The starting design is a 64-residue minibinder that rests its second and third helices against the bacterial small ribosomal subunit protein uS5.

Target: MNTQINQEEEKQIVIEIRRVTKVTKGGKNLSFRALVVVGNGKGKAGFGIGKAGEVPEAIRKGAEKAKKNMITIPLKGTTIPHSVEAKAGASKVILKPASKGHGMVVGRTMRAFLQVAGIKDITGKCLGSTNPINVVNATVKALLKLKPTKEIVNETSST

Starting binder: PESMAERVLRYLEEEKEKYGDELEKIIDSFEKIFREQLKNGESDEDLEFFLEMMKDFFKEEEQQ

Modelled complex:
């Protein structure tokens, strides 16, 4: 029976919340900006930035944008198929595959995105600015450079 | 020893004492979000991430 379109369970992490003050003709306007990542743990993840007058609403808006802008990441088991790097703003992100059981050795911002994407074993570095928006943008750009590994089709090993 | 959930709640209490009424709504919002994380069964790693995010928020507030 199909009574509704069930959404895949999605994991959400709030990377950063900042208060932003906007000066308008009516005076200062106090609002919040939330950087949110969302992913399905199976190679789909995205991020979004939400702004609102209250923290929970900023988070909700960020999550909605993240869900609409998800990318598909070609995984190789629990890691990525090959090394990649990318820049965004003053930040550079370098990501390298790691063997099963290695764990995730990356900075906090990269970890959030990689975790919701379902990557469990990876090494990475952030060079330059650690601004979370730049870092997550660079992470996405790097992940978009991944080429799926064509598995060597099950060639029968007769040994 | 103190669970990660207890560490987060203690931190929120410390921030309530530090700021009093000044940031009450923000601290209440963080507590509400945290309690939803507990209902969803989020891991200690996720709770620690939330704690560090809050620390970054309040560090920035002190600079202002």
């Amino acid at each position: 029976m199909n009574t509704q379109i069930n959404q895949e369970e999605e994991k959400q992490i709030v990377i950063e919340i900042r208060r932003v003050t906007k000066v308008t003709k009516g005076g200062k306007n106090l609002s919040f900006r939330a950087l949110v990542v969302v992913g399905n743990g199976k190679g789909k993840a995205g991020f979004g930035i939400g702004k609102a007058g209250e923290v929970p609403e900023a988070i909700r808006k960020g999550a909605e944008k993240a869900k609409k802008n998800m990318i598909t990441i070609p995984l190789k088991g629990t890691t990525i198929p090959h090394s990649v790097e990318a820049k965004a703003g003053a930040s550079k992100v370098i990501l390298k595959p790691a063997s099963k059981g290695h764990g995730m050795v990356v900075g906090r911002t990269m970890r959030a995105f990689l975790q919701v994407a379902g990557i469990k074993d990876i090494t990475g570095k952030c060079l330059g600015s650690t601004n979370p928006i730049n870092v997550v943008n660079a992470t996405v750009k790097a992940l978009l450079k991944l080429k799926p590994t064509k598995e060597i089709v099950n060639e029968t090993s007769s040994t | 020893p103190e669970s990660m959930a207890e560490r987060v709640l203690r931190y929120l209490e410390e921030e309530k004492e530090k700021y009093g009424d000044e940031l009450e709504k923000i601290i209440d919002s963080f507590e509400k979000i945290f309690r939803e994380q507990l209902k969803n069964g989020e891991s200690d790693e996720d709770l620690e991430f939330f704690l560090e995010m809050m620390k970054d928020f309040f560090k920035e507030e002190e600079q202002q």

The binder's Phe30, Met53 and Phe57 gather around the target's strand residue Ile17, while its Phe49 reaches both that strand and a target helix. Acidic binder residues pair with the target's Lys11, Arg18, Arg19, Arg108 and Arg111. All structures and changes in binding described here are predictions, not measurements.

Each round mutates the reference, the best design so far.

## Round 1: p.Phe57Asp

Phe57, on the binder's third helix, lies against the target's Ile17, Arg18 and Phe32. With aspartate, predicted binding is far weaker, and no reliable pose emerges. A short, charged side chain probably cannot cover this largely nonpolar patch.

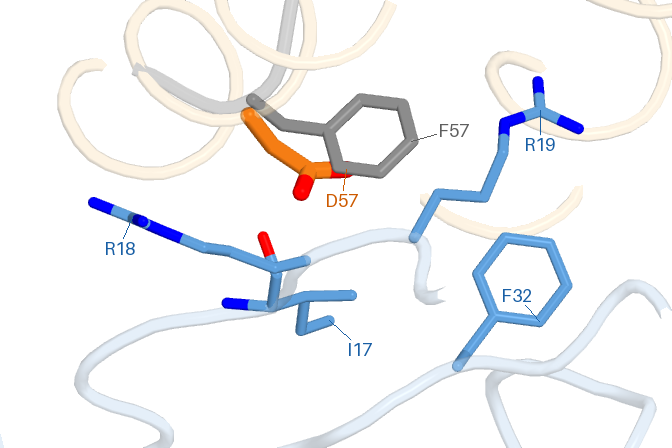
p.Phe57Asp overlaid on the earlier pose near Ile17, Arg18, Arg19 and Phe32, with the old side chain gray, the new one orange and target residues blue. The close-ups each come from a single predicted structure, whose polar contacts are dashed; the text follows the consensus of the predictions, so the two can differ.

## Round 2: p.Phe30Tyr

Phe30, on the second helix, touches the target's Ile17. The tyrosine variant is a much poorer predicted binder and cannot be placed with confidence. The added hydroxyl may lack room or a polar partner.

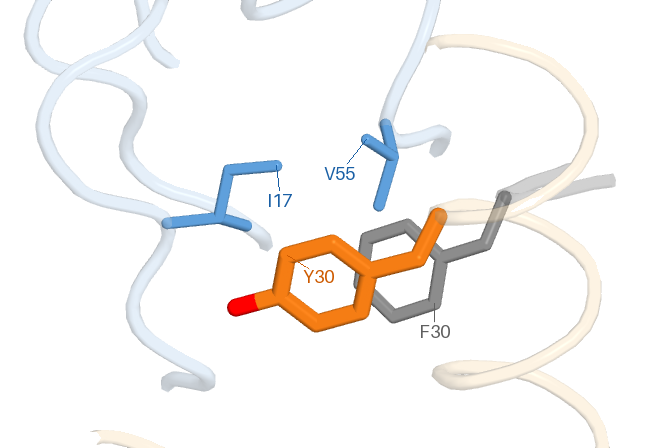
p.Phe30Tyr beside the target's Ile17 and Val55.

## Round 3: p.Asn40Lys

Asn40, on the second helix, makes no lasting contact with the target. Lysine is predicted to be beneficial and is carried forward. It makes no lasting contact either, so the interface does not explain the gain.

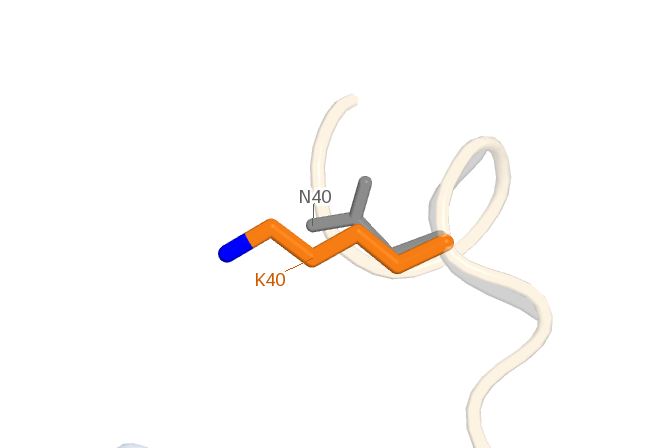
p.Asn40Lys, with no target residue close enough to show.

## Round 4: p.Asp46Tyr

Asp46, on the third helix, forms a salt bridge with the target's Lys11. With tyrosine the modelled interaction gets stronger, and this becomes the reference.

The ring lies against the target's Lys11, Gln12, Ile13 and Gln115. Elsewhere, binder Phe30 gains Val55, Met53 gains Val14, and Phe49 trades Ile15 for Arg111. Broad packing seems to be worth more here than the charge pair.

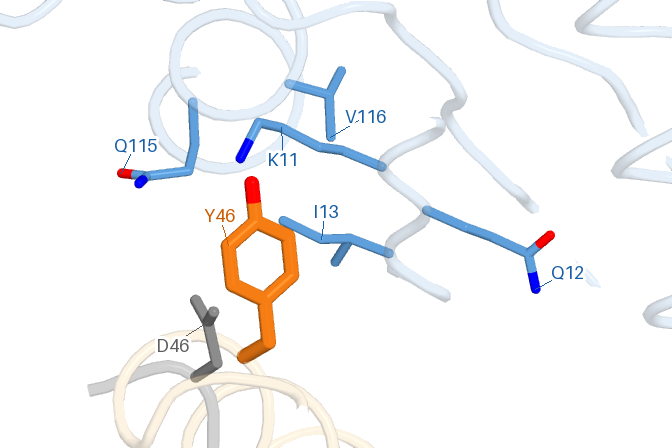
p.Asp46Tyr among the target's Lys11, Gln12, Ile13, Gln115 and Val116.

## Round 5: p.Phe57Arg

In the reference, Phe57 covers the target's Ile17 and Phe32. Arginine makes predicted binding far weaker, leaving no dependable pose. Both charges have now fared badly here, suggesting that the loss of the nonpolar ring is the shared problem.

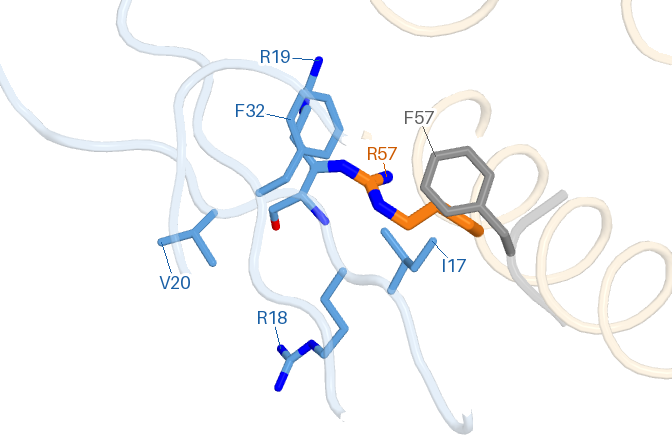
p.Phe57Arg near the target's Ile17, Arg18, Arg19, Val20 and Phe32.

## Round 6: p.Glu60Asp

Glu60, late in the third helix, only grazes the target's Arg18 in the current model. The mutation is predicted to be neutral and is not kept. Aspartate retains the charge and the faint contact, so length appears to matter little.

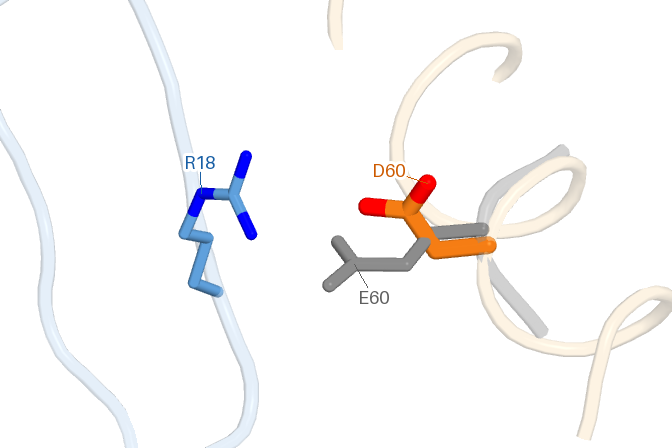
p.Glu60Asp beside the target's Arg18.

## Round 7: p.Phe49Asp

Phe49, on the third helix, spans the target's Ile13, Arg108, Arg111 and Ala112. Aspartate is predicted to be strongly deleterious.

It touches Arg108 and forms a salt bridge with Arg111, but leaves Ile13 and Ala112. Binder Tyr46 also loses Gln115, and Glu52 loses its salt bridge to Arg108. A new charge pair evidently cannot replace the nonpolar packing.

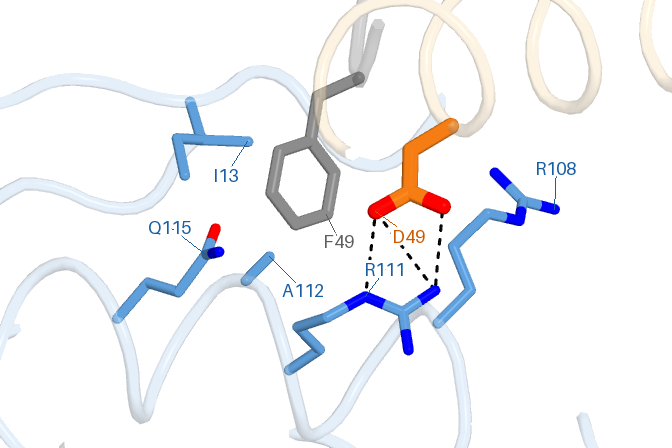
p.Phe49Asp among the target's Ile13, Arg108, Arg111, Ala112 and Gln115.

## Round 8: p.Met53Arg

Met53, on the third helix, runs along the target's Val14, Glu16 and Ile17. The modelled interaction gets much weaker with arginine, and the pose becomes uncertain. Although Glu16 could offer an opposite charge, the site probably suits a nonpolar chain better.

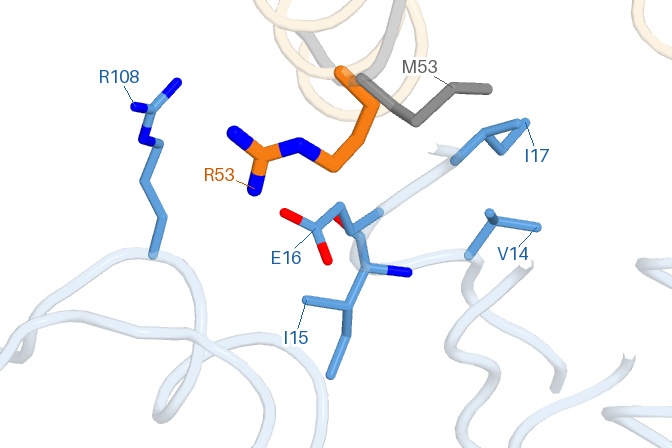
p.Met53Arg near the target's Val14, Ile15, Glu16, Ile17 and Arg108.

## Round 9: p.Lys40Arg

Lys40 has no consistent partner on the target. The arginine variant is a better predicted binder and becomes the reference. It also lacks a partner, leaving the gain unexplained by contacts. Lysine and arginine both favor helices more than asparagine does, so an effect on the binder's own fold is possible.

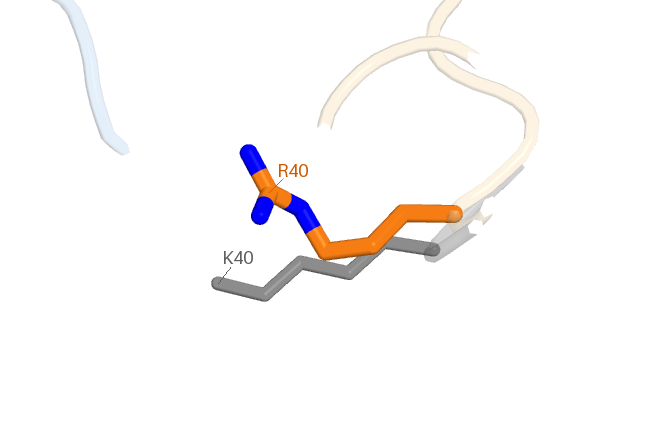
p.Lys40Arg, with no target residue near enough to draw.

## Round 10: p.Ser29Phe

Ser29, on the second helix, sits against the target's Pro56. Predicted binding is far weaker with phenylalanine. The ring reaches Val55, Pro56 and Ile59, but binder Phe30 loses Val55 and Ile33 loses Pro56. The extra bulk may push its neighbors off the target helix.

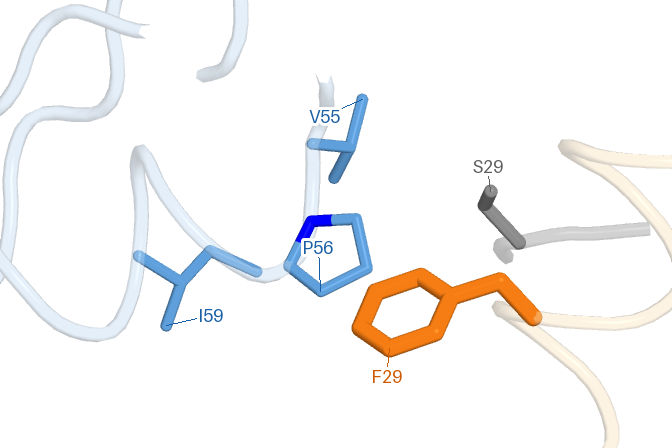
p.Ser29Phe against the target's Val55, Pro56 and Ile59.

## Round 11: p.Phe50His

Phe50, on the third helix, has no persistent target contact. Histidine gives a much poorer predicted binder. It touches the target's Val14 and hydrogen-bonds to its backbone, while binder Ile33 loses Pro56. These changes hardly explain so large a drop; perhaps phenylalanine supports the binder's own core.

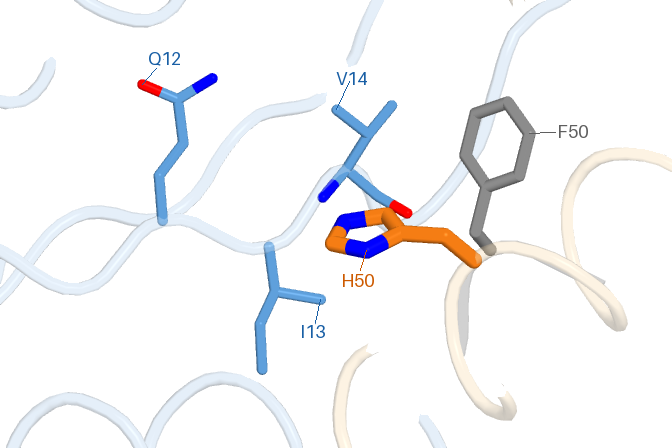
p.Phe50His near the target's Gln12, Ile13 and Val14.

## Round 12: p.Phe49Leu

Phe49 still bridges the target's Ile13 and the helix bearing Arg108, Arg111 and Ala112. With leucine, the modelled interaction gets weaker, though less severely than with aspartate.

Leucine keeps those contacts except Ala112. Binder Ile33 loses Pro56, and Glu45 loses a hydrogen bond to Gln115. Nonpolar character seems to help, but the larger ring probably fills the site better.

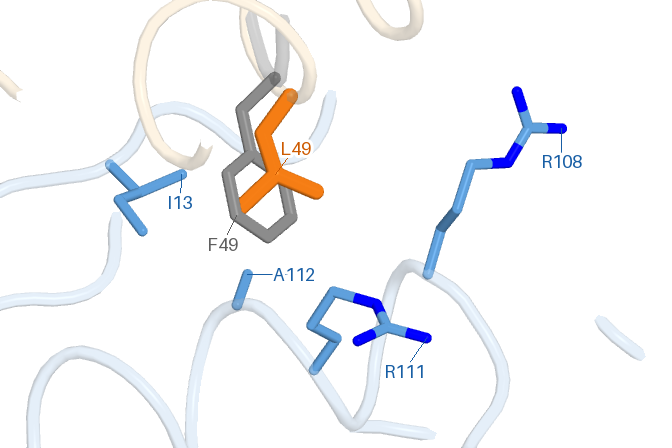
p.Phe49Leu among the target's Ile13, Arg108, Arg111 and Ala112.

## Round 13: p.Tyr46Phe

Tyr46 rests on the target's Lys11, Ile13 and Gln115. Removing its hydroxyl is predicted to be deleterious. Phenylalanine touches the same residues, so the contacts give no clear reason. A polar tip may suit a site bordered by lysine and glutamine.

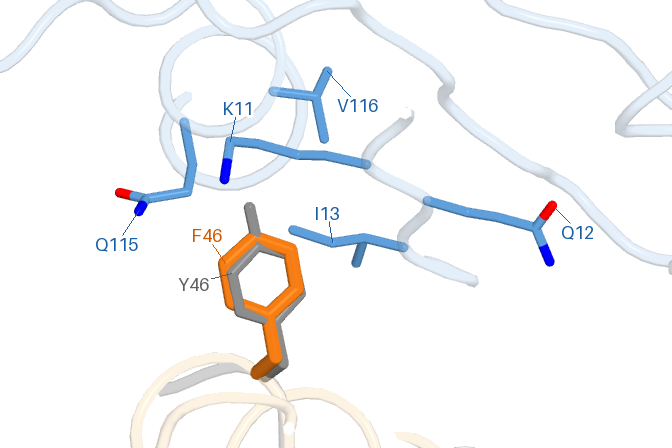
p.Tyr46Phe among the target's Lys11, Gln12, Ile13, Gln115 and Val116.

## Round 14: p.Ile26Val

Ile26, on the second helix, meets the target's Phe32. Predicted binding is essentially unchanged with valine, and the reference stays. The shorter side chain still reaches Phe32, which apparently suffices. Binder Ile33 loses Pro56 here too, so that loss alone is unlikely to explain the earlier drops.

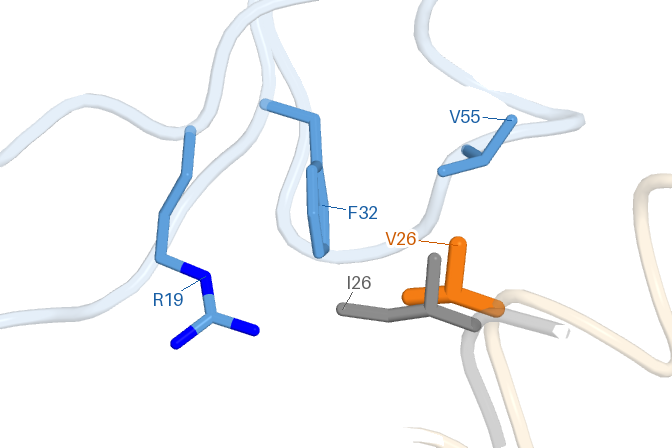
p.Ile26Val near the target's Arg19, Phe32 and Val55.

## Round 15: p.Ile33Tyr

Ile33, on the second helix, touches the target's Pro56. Tyrosine is predicted to be highly deleterious.

The ring contacts Val55, Pro56 and Ile59. Binder Ser29 leaves Pro56 for Phe32 and hydrogen-bonds to Glu54 and the Val55 backbone, while Glu52 loses its Arg108 salt bridge. The rearrangement suggests that a large ring shifts the binder out of its fit.

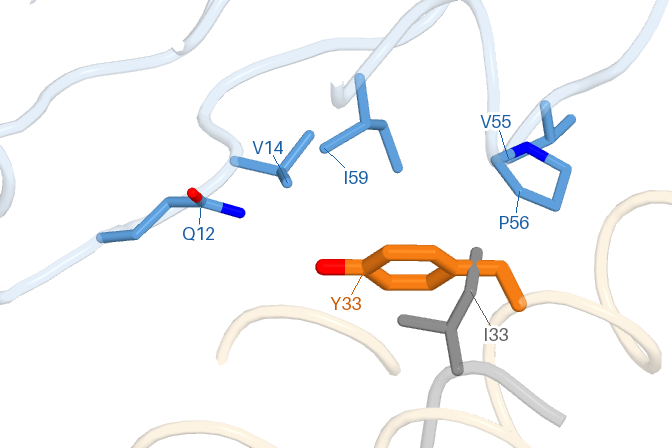
p.Ile33Tyr near the target's Gln12, Val14, Val55, Pro56 and Ile59.

## Round 16: p.Leu23Tyr

Leu23, on the second helix, only brushes the target's Arg19. Tyrosine is predicted to be neutral and is not adopted. Its contact is equally slight, as might be expected at the rim of the interface.

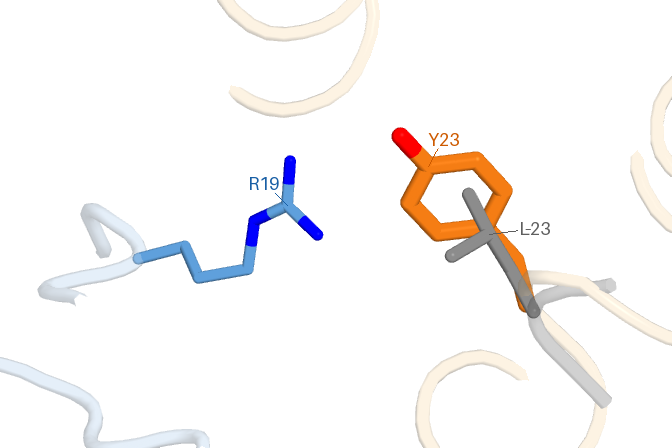
p.Leu23Tyr beside the target's Arg19.

## The final design

The best design is the round 9 reference, carrying p.Asn40Arg and p.Asp46Tyr. It is a far better predicted binder than the start, with a confidently modelled interface.

Final binder: PESMAERVLRYLEEEKEKYGDELEKIIDSFEKIFREQLKRGESDEYLEFFLEMMKDFFKEEEQQ

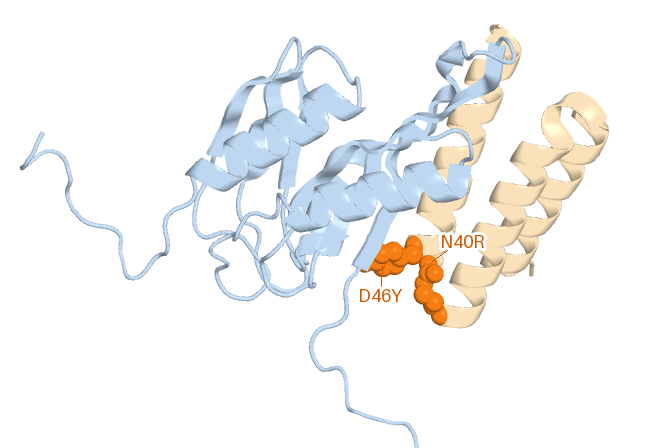
The final complex, with the target pale blue, the binder pale orange and the mutated side chains as orange spheres.

## What this target wants

The predictions favor a nonpolar center: binder Phe30, Met53 and Phe57 around the target's Ile17, and Phe49 between Ile13 and Ala112. Binder position 46 does best with tyrosine, against Lys11, Ile13 and Gln115. Without steady target contact, arginine is favored at position 40 and phenylalanine at 50.

Around this center, binder Glu52 and Asp56 pair with the target's Arg108, Glu60 with Arg18, Glu61 with Arg19, and Lys25 with Glu54, though these pairs go largely untested. The binder tolerates tyrosine at 23, valine at 26 and aspartate at 60.

The predictions disfavor charges at binder positions 49, 53 and 57, a smaller side chain at 49, a hydroxyl on the ring at 30, and bulky aromatics at 29 and 33, where compact residues fit better against the target's Pro56.